Researcher: The target is a bacterial ACT domain-containing protein: MLCYIDINRIGGFFMRVEQISVLLRNEPGVLSKILGTISNGDINILGLTINETAAFGELRLIVNDTQKTRELLEKIDISHNIVKVIVVKLPDRPGELLKIASLLSDYDINIDYIYTLSSGRKFAFVVIKSWDMPATQEILLEKEIEIVSIEEILSN

The starting nanobody is: QVQLQESGGGLVQAGGSLRLSCAASGTISRFNSMGWYRQAPGKEREFVATITSSDLTAYADSVKGRFTISRDNAKNTVYLQMNSLKPEDTAVYYCAVARKFAVDNASLYDYWGQGTQVTVSS

Predicted complex (target, then binder):
Amino acid sequence: MLCYIDINRIGGFFMRVEQISVLLRNEPGVLSKILGTISNGDINILGLTINETAAFGELRLIVNDTQKTRELLEKIDISHNIVKVIVVKLPDRPGELLKIASLLSDYDINIDYIYTLSSGRKFAFVVIKSWDMPATQEILLEKEIEIVSIEEILSN
Amino acid sequence: QVQLQESGGGLVQAGGSLRLSCAASGTISRFNSMGWYRQAPGKEREFVATITSSDLTAYADSVKGRFTISRDNAKNTVYLQMNSLKPEDTAVYYCAVARKFAVDNASLYDYWGQGTQVTVSS
């Protein structure tokens, strides 16, 4: 038995959060159509970001009901996929994001993207997607940085 | 560095099909966009299709419904299935990859293949 692998599998290895990723055409009204559909479904958007080129963007969403959101997007014929991301809970003060970026850089891990979720509390939830998610998870756990589940995000 | 090798091009009659492959070799870094572009003689290079690291796909209007982009992450290979080919599809087809989100913005692609000729006869 590879004990370190089993420990990683048991110690919250499946605390990845589902992000919905949607490829958008850069056309008037596309984003508002998607957001309107989600709003009409009584779905809370916990966080979002858009990464854009000239003609396209990738909308990244974390929501309180991933399955319902997928069903709604399918009904309006919007192509999307699920990406598993890591979410960490950090003190809401200056320098905390820099600490994460510096830590991963020290281990030669390239960050794909980072963004925050809406919290408005004494802490921040921060989404991390890197080029090596297993290594990122191991480093964060080793440094005792709190990785949270979607349930923890929803309970605040 | 990354090197890209296209294959699968050739001569085909109109209405026929071809499948292009693009294999990445060298130190494989993560990429956010993997795409196909084409250039016909005397024309500018144009976007054909892209697949993102999230497996979202985008197509030029001229090929939508006829071409399908896909990838095999285990082999670091992207494919372009081209059906219902037309003489207008005749071009050199280039594979390209980008570490950043690029899709149809050719200037953001970091690595380009040498191209493979596709010729569609009447």

How does it sit, numbering each chain sequentially?

Modeller: Every structure and binding effect here is computed, not measured. In CDR2, Ser54 hydrogen-bonds to target Glu58, and Leu56 lies against target strands around Leu23 and His80. In CDR3, Phe101 covers target Gly57 and its surroundings, while Val103 and Asp104 meet target Phe56. CDR1's Arg30 rests on target Trp131.

Researcher: The binder's Asp55 makes a backbone hydrogen bond with target Asn81, and Arg99 touches target Trp131. Weaker or stronger: the mutant with Asp55→Gly/Arg99→Ala?

Modeller: Much stronger, by prediction, so it becomes the incumbent, the design to build on. Both old contacts fade, but Thr57 gains a backbone hydrogen bond with target Ser79, and Asp104 replaces Asp61 as the salt-bridge partner of target Arg25. Glycine may let CDR2 settle differently, though neither change is isolated.

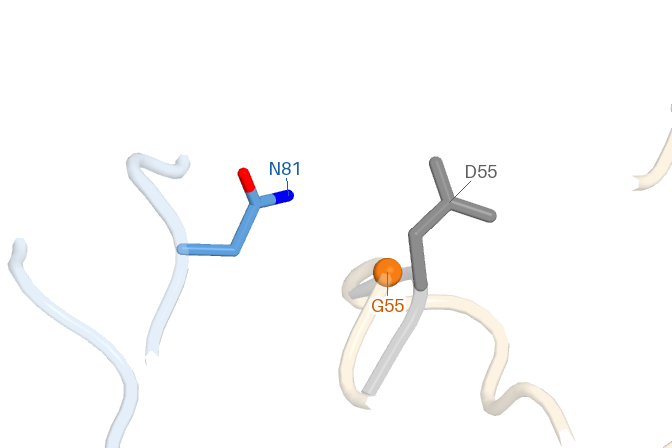
Asp55→Gly beside target Asn81, with the old side chain gray, the new orange and target residues blue. Each close-up shows one of several predicted models, with close polar atoms joined by dashes; only those that persist from model to model count as bonds in the text.

Researcher: Ile28 has no stable contact, Ser54 bonds to target Glu58, Gly55 grazes target Asn81, and Leu56 sits on the strands. How would you categorise Ile28→Leu/Ser54→Asp/Gly55→Asp/Leu56→Phe?

Modeller: Strongly affinity-reducing in the model. The binder shifts, losing its bonds to target Ser79 and Arg25. Asp54 puts a negative charge beside target Glu58, plausibly one cause among several.

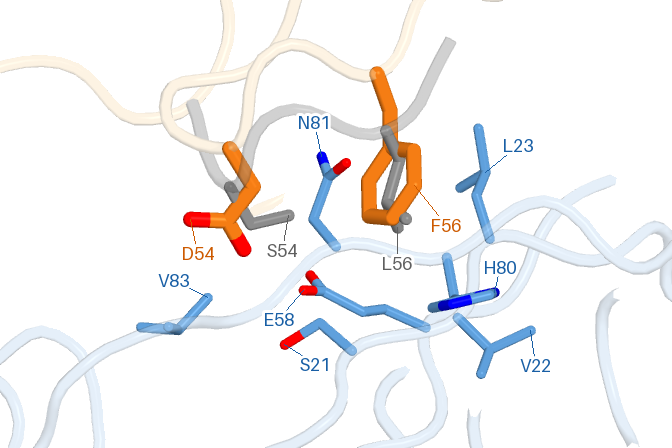
Leu56→Phe and Ser54→Asp near target Leu23, Glu58, His80 and Asn81.

Researcher: Phe101 lies against target Thr53, Phe56, Gly57 and Glu58. Good or bad for binding: Phe101→Glu?

Modeller: Predicted to be very bad, with no reliable placement of the binder. A carboxylate probably suits this spot poorly, removing nonpolar surface and bringing like charge toward target Glu58.

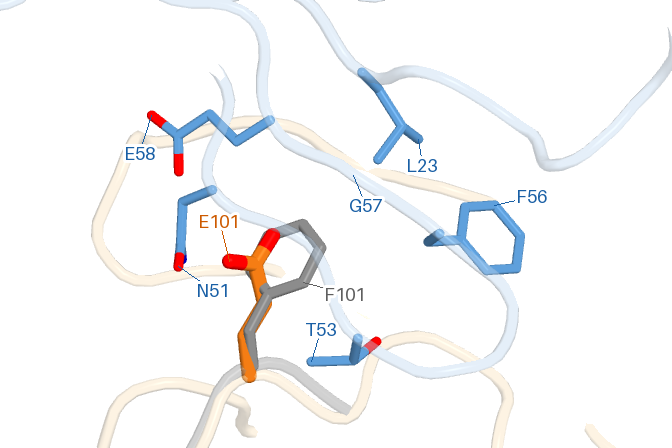
Phe101→Glu, overlaid on the earlier pose, with target Phe56, Gly57 and Glu58.

Researcher: Gly55 grazes target Asn81, Thr57 bonds to target Ser79, Asp104 meets target Arg25 and Phe56, and CDR3's Leu108 brushes target Thr53. Which direction does binding move with Gly55→Ser/Thr57→Gly/Asp104→Ser/Leu108→Glu?

Modeller: Downward, as computed. Glu108 settles against target Thr53, but the hydrogen bond to target Ser79 and salt bridge to target Arg25 disappear. Those losses may outweigh the added packing.

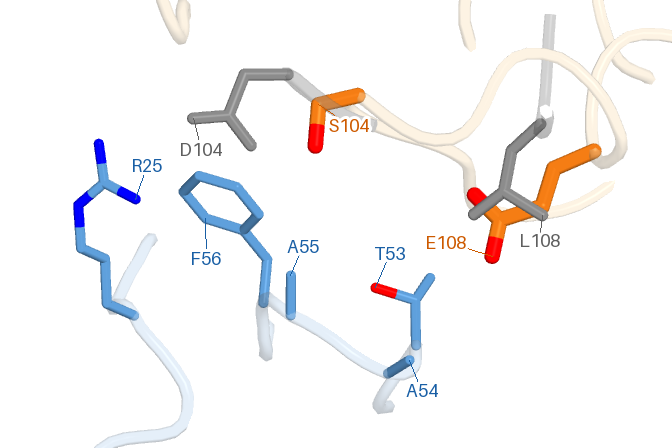
Asp104→Ser and Leu108→Glu with target Arg25, Thr53 and Phe56.

Researcher: Back to the ring lying over target Thr53, Phe56, Gly57 and Glu58: could Phe101→Leu cost the binder some grip?

Modeller: No, the predicted grip tightens, and this mutant becomes the incumbent. Leu101 keeps target Phe56 and Gly57, while Asn105 takes over from Asp104 against target Phe56. A smaller, still nonpolar side chain may let the loop fit more comfortably.

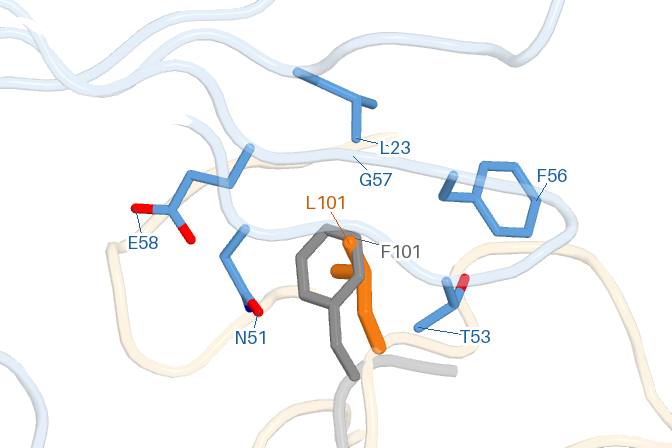
Phe101→Leu with target Thr53, Phe56, Gly57 and Glu58.

Researcher: Ser54 bonds to target Glu58, and Ala102 skims target Phe56. Ala58 skims target Arg25, which pairs with Asp104. Weaker or stronger: Ser54→Tyr/Ala58→Arg/Ala102→Leu/Asp104→Glu?

Modeller: Far weaker in the prediction, which finds no dependable pose. All four side chains grow, so crowding is plausible, but no single change can be blamed.

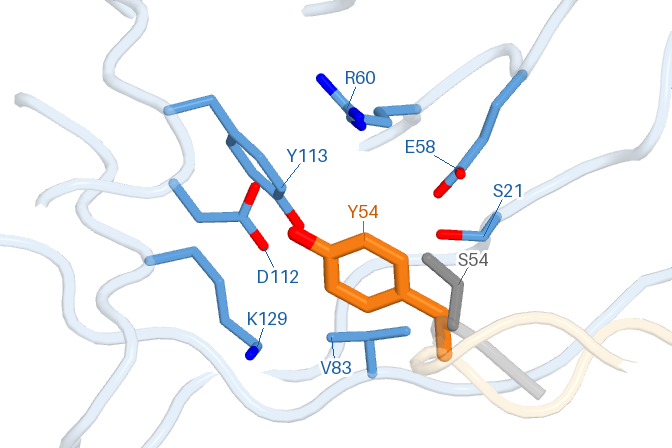
Ser54→Tyr, overlaid on the earlier pose, among target Ser21, Glu58 and Val83.

Researcher: Ser54 bonds to target Glu58 and, through backbone, target Asn81. How would you categorise Ser54→Thr?

Modeller: Affinity-reducing, as modelled. Both bonds survive, and threonine adds packing against target Glu58 and Val83, so the contacts don't explain the decline. Perhaps even an extra methyl group fits awkwardly.

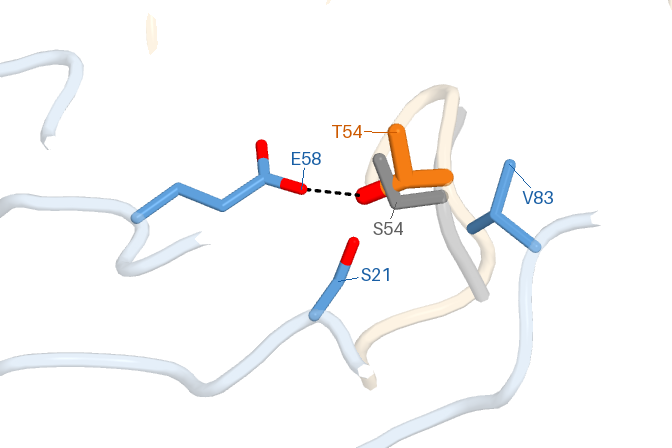
Ser54→Thr with target Ser21, Glu58 and Val83.

Researcher: Thr57 has its backbone bond with target Ser79, while CDR3's Ser107 has no lasting contact. Good or bad: Thr57→Glu/Ser107→Gly?

Modeller: Very bad for predicted binding. The pose moves, bringing framework Tyr37 against target Ala55 and breaking the hydrogen bonds to target Ser79 and Glu58. Glycine might loosen CDR3, but the two effects cannot be separated here.

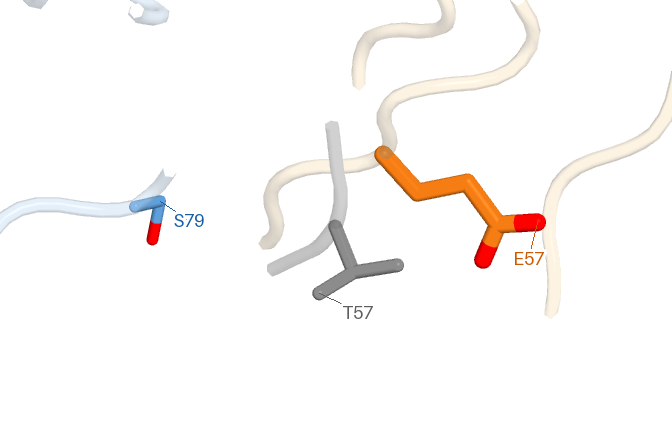
Thr57→Glu with target Ser79.

Researcher: Ser29 grazes target Trp131, where Arg30 rests while pairing with target Asp112 near target Lys129. Thr57 and Asp104 hold target Ser79 and Arg25. Which way does binding move with Ser29→Pro/Arg30→Glu/Thr57→Gln/Asp104→Gln?

Modeller: Sharply downward in the model, leaving no trustworthy pose. Reversing one salt-bridging charge and neutralising another could account for it, and proline may also distort CDR1.

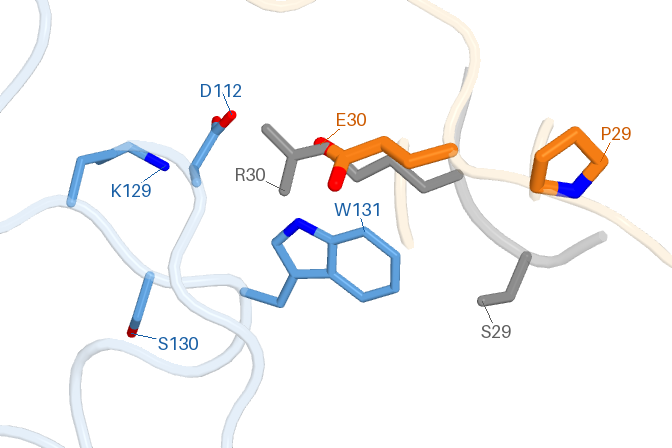
Arg30→Glu and Ser29→Pro with target Asp112, Lys129 and Trp131.

Researcher: Ala99 makes no consistent contact. Could Ala99→Asn cost some grip?

Modeller: No, the predicted grip stays about as before, and the incumbent stands. Leu108 picks up target Phe56, but Asn99 finds no steady partner, probably why the change matters little.

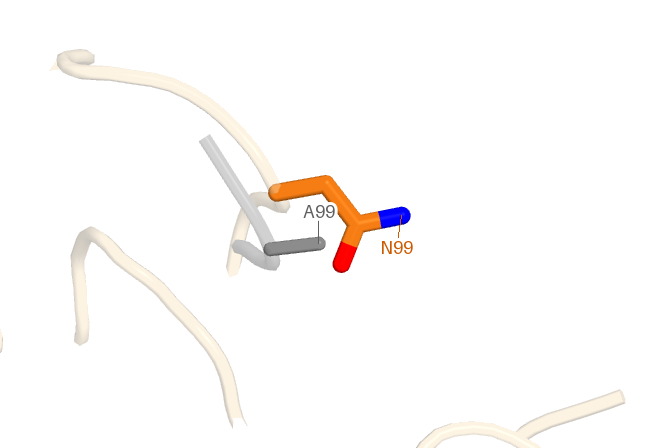
Ala99→Asn, with no target residue near enough to draw.

Researcher: Asp104 forms the salt bridge with target Arg25. Weaker or stronger: the binder with Asp104→Leu?

Modeller: Much weaker, as computed, with no convincing bound arrangement. Leucine is similar in shape but cannot pair with arginine, suggesting that the charge matters here.

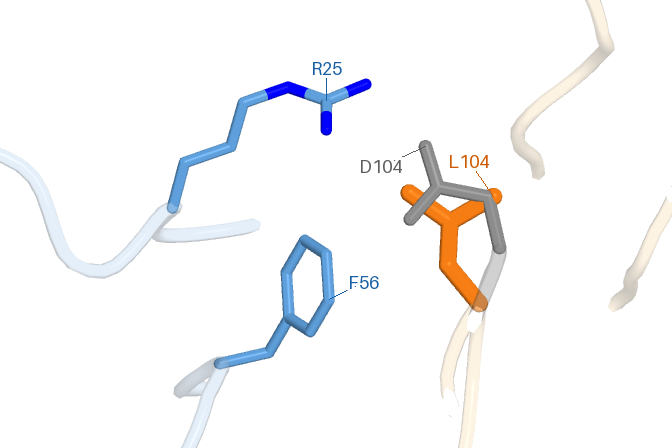
Asp104→Leu with target Arg25 and Phe56.

Researcher: Leu56 nestles against target Ser21, Val22, Leu23, Glu58 and His80. How would you categorise Leu56→Phe alone?

Modeller: Strongly affinity-reducing, by prediction. The ring reaches mostly the same residues, but neighbouring Thr57 loses its bond to target Ser79. Aromatic bulk may push the CDR2 backbone out of position.

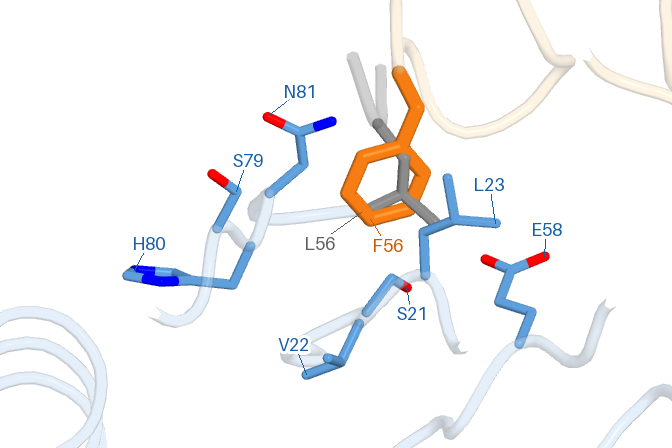
Leu56→Phe among target Ser21, Leu23, Ser79 and His80.

Researcher: Ser29 only brushes target Trp131. Good or bad for binding: Ser29→Phe?

Modeller: Bad, the model says. Phe29 hardly engages that tryptophan either, and Leu108 gains target Phe56, so the contacts offer no clear explanation.

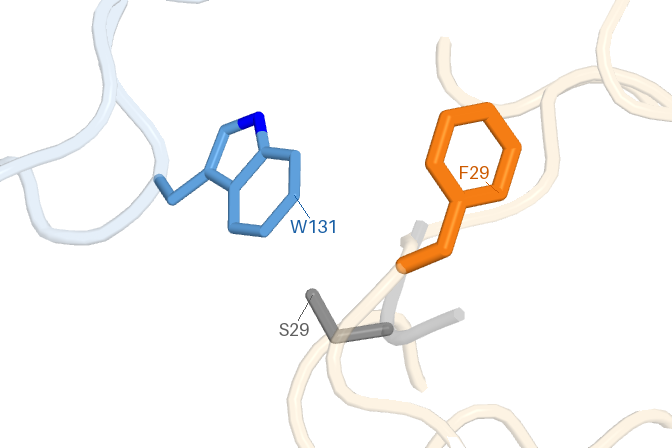
Ser29→Phe near target Trp131, with the old binder overlaid on the new pose.

Researcher: Arg30 meets target Asp112 and Trp131, and Ser54 bonds to target Glu58 and Asn81. Which direction does binding move with Arg30→Lys/Ser54→Ile?

Modeller: Steeply downward in the prediction, with the pose uncertain. Isoleucine lacks serine's hydroxyl and branches like the unfavorable threonine. Lysine keeps the charge but lacks arginine's flat end for lying on tryptophan. Either change could contribute.

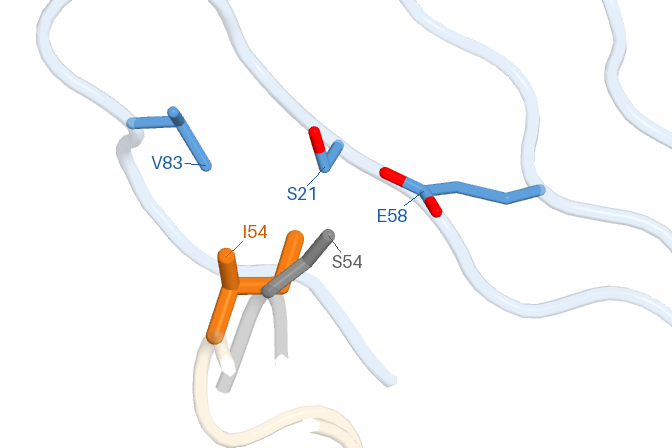
Ser54→Ile with target Ser21, Glu58 and Val83.

Researcher: In the incumbent, Asn32 and Ala99 lack stable contacts, Leu56 covers the strands around target Leu23, and Thr57 bonds to target Ser79. Could Asn32→Thr/Leu56→Ile/Thr57→Glu/Ala99→Arg cost some grip?

Modeller: No, the modelled grip tightens, making this the incumbent. Ile56 keeps leucine's contacts and adds target Ser79, Glu57 retains the backbone bond, and Leu108 reaches target Phe56. Thr32 and Arg99 find no steady partners. Isoleucine may fit better, though the credit cannot be assigned. Glu57, part of an earlier losing pair, is evidently tolerated in this setting.

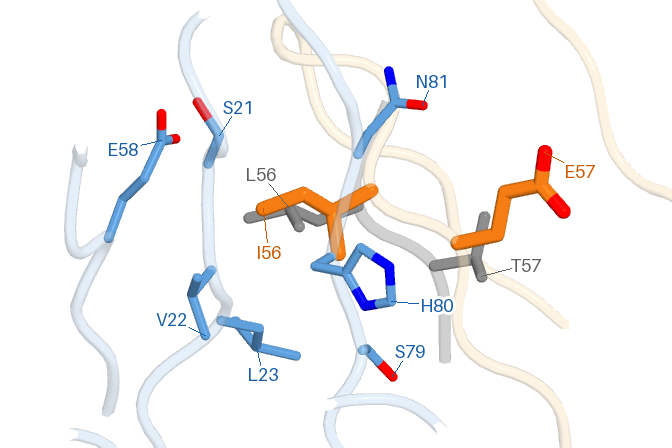
Leu56→Ile and Thr57→Glu with target Leu23, Ser79 and His80.

Researcher: Val103 touches target Leu23 and Phe56, and Asn105 leans on the same ring. Weaker or stronger: Val103→Ile/Asn105→Leu?

Modeller: Far weaker, as predicted, with no reliable pose. Extra bulk may disturb how CDR3 wraps around target Phe56, or the loop may need asparagine's polar group.

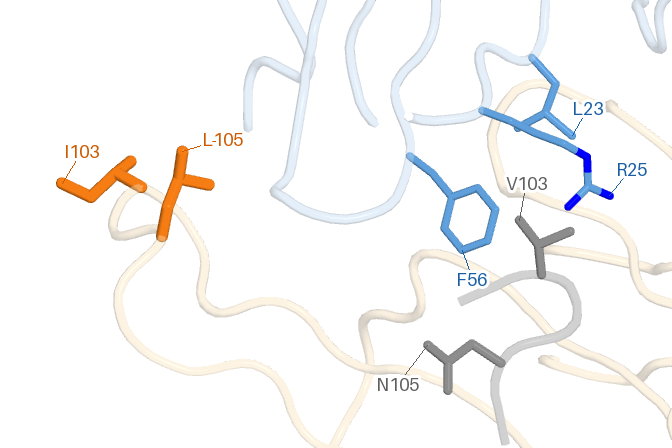
Val103→Ile and Asn105→Leu, overlaid on the earlier pose, with target Leu23, Arg25 and Phe56.

Researcher: Which design comes out best overall?

Modeller: The one carrying Asn32→Thr/Asp55→Gly/Leu56→Ile/Thr57→Glu/Phe101→Leu, with Arg99 restored. Its interface is confidently modelled, and it is predicted to bind far better than the start: QVQLQESGGGLVQAGGSLRLSCAASGTISRFTSMGWYRQAPGKEREFVATITSSGIEAYADSVKGRFTISRDNAKNTVYLQMNSLKPEDTAVYYCAVARKLAVDNASLYDYWGQGTQVTVSS

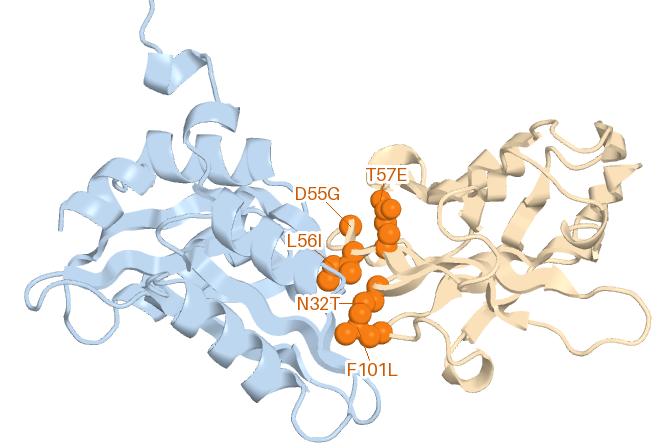
The final complex, target pale blue and binder pale orange, with side chains that differ from the start as orange spheres.

Researcher: What does this target want from a binder?

Modeller: In CDR2, the predictions favor a small serine at 54 bonding to target Glu58, and an aliphatic leucine or isoleucine at 56 against the strands. Position 57 should keep its backbone bond with target Ser79, which threonine and glutamate can both supply.

In CDR3, they favor leucine over phenylalanine at 101, and aspartate at 104 facing target Arg25. Val103, Asn105 and Leu108 complete the packing around target Phe56, while CDR1's Arg30 covers target Trp131, although none of these four is tested alone.

They disfavor larger side chains at 54, phenylalanine at 29 or 56, negative charge at 101, and losing the charge at 104. Added bulk generally fares poorly, even when it brings new contacts.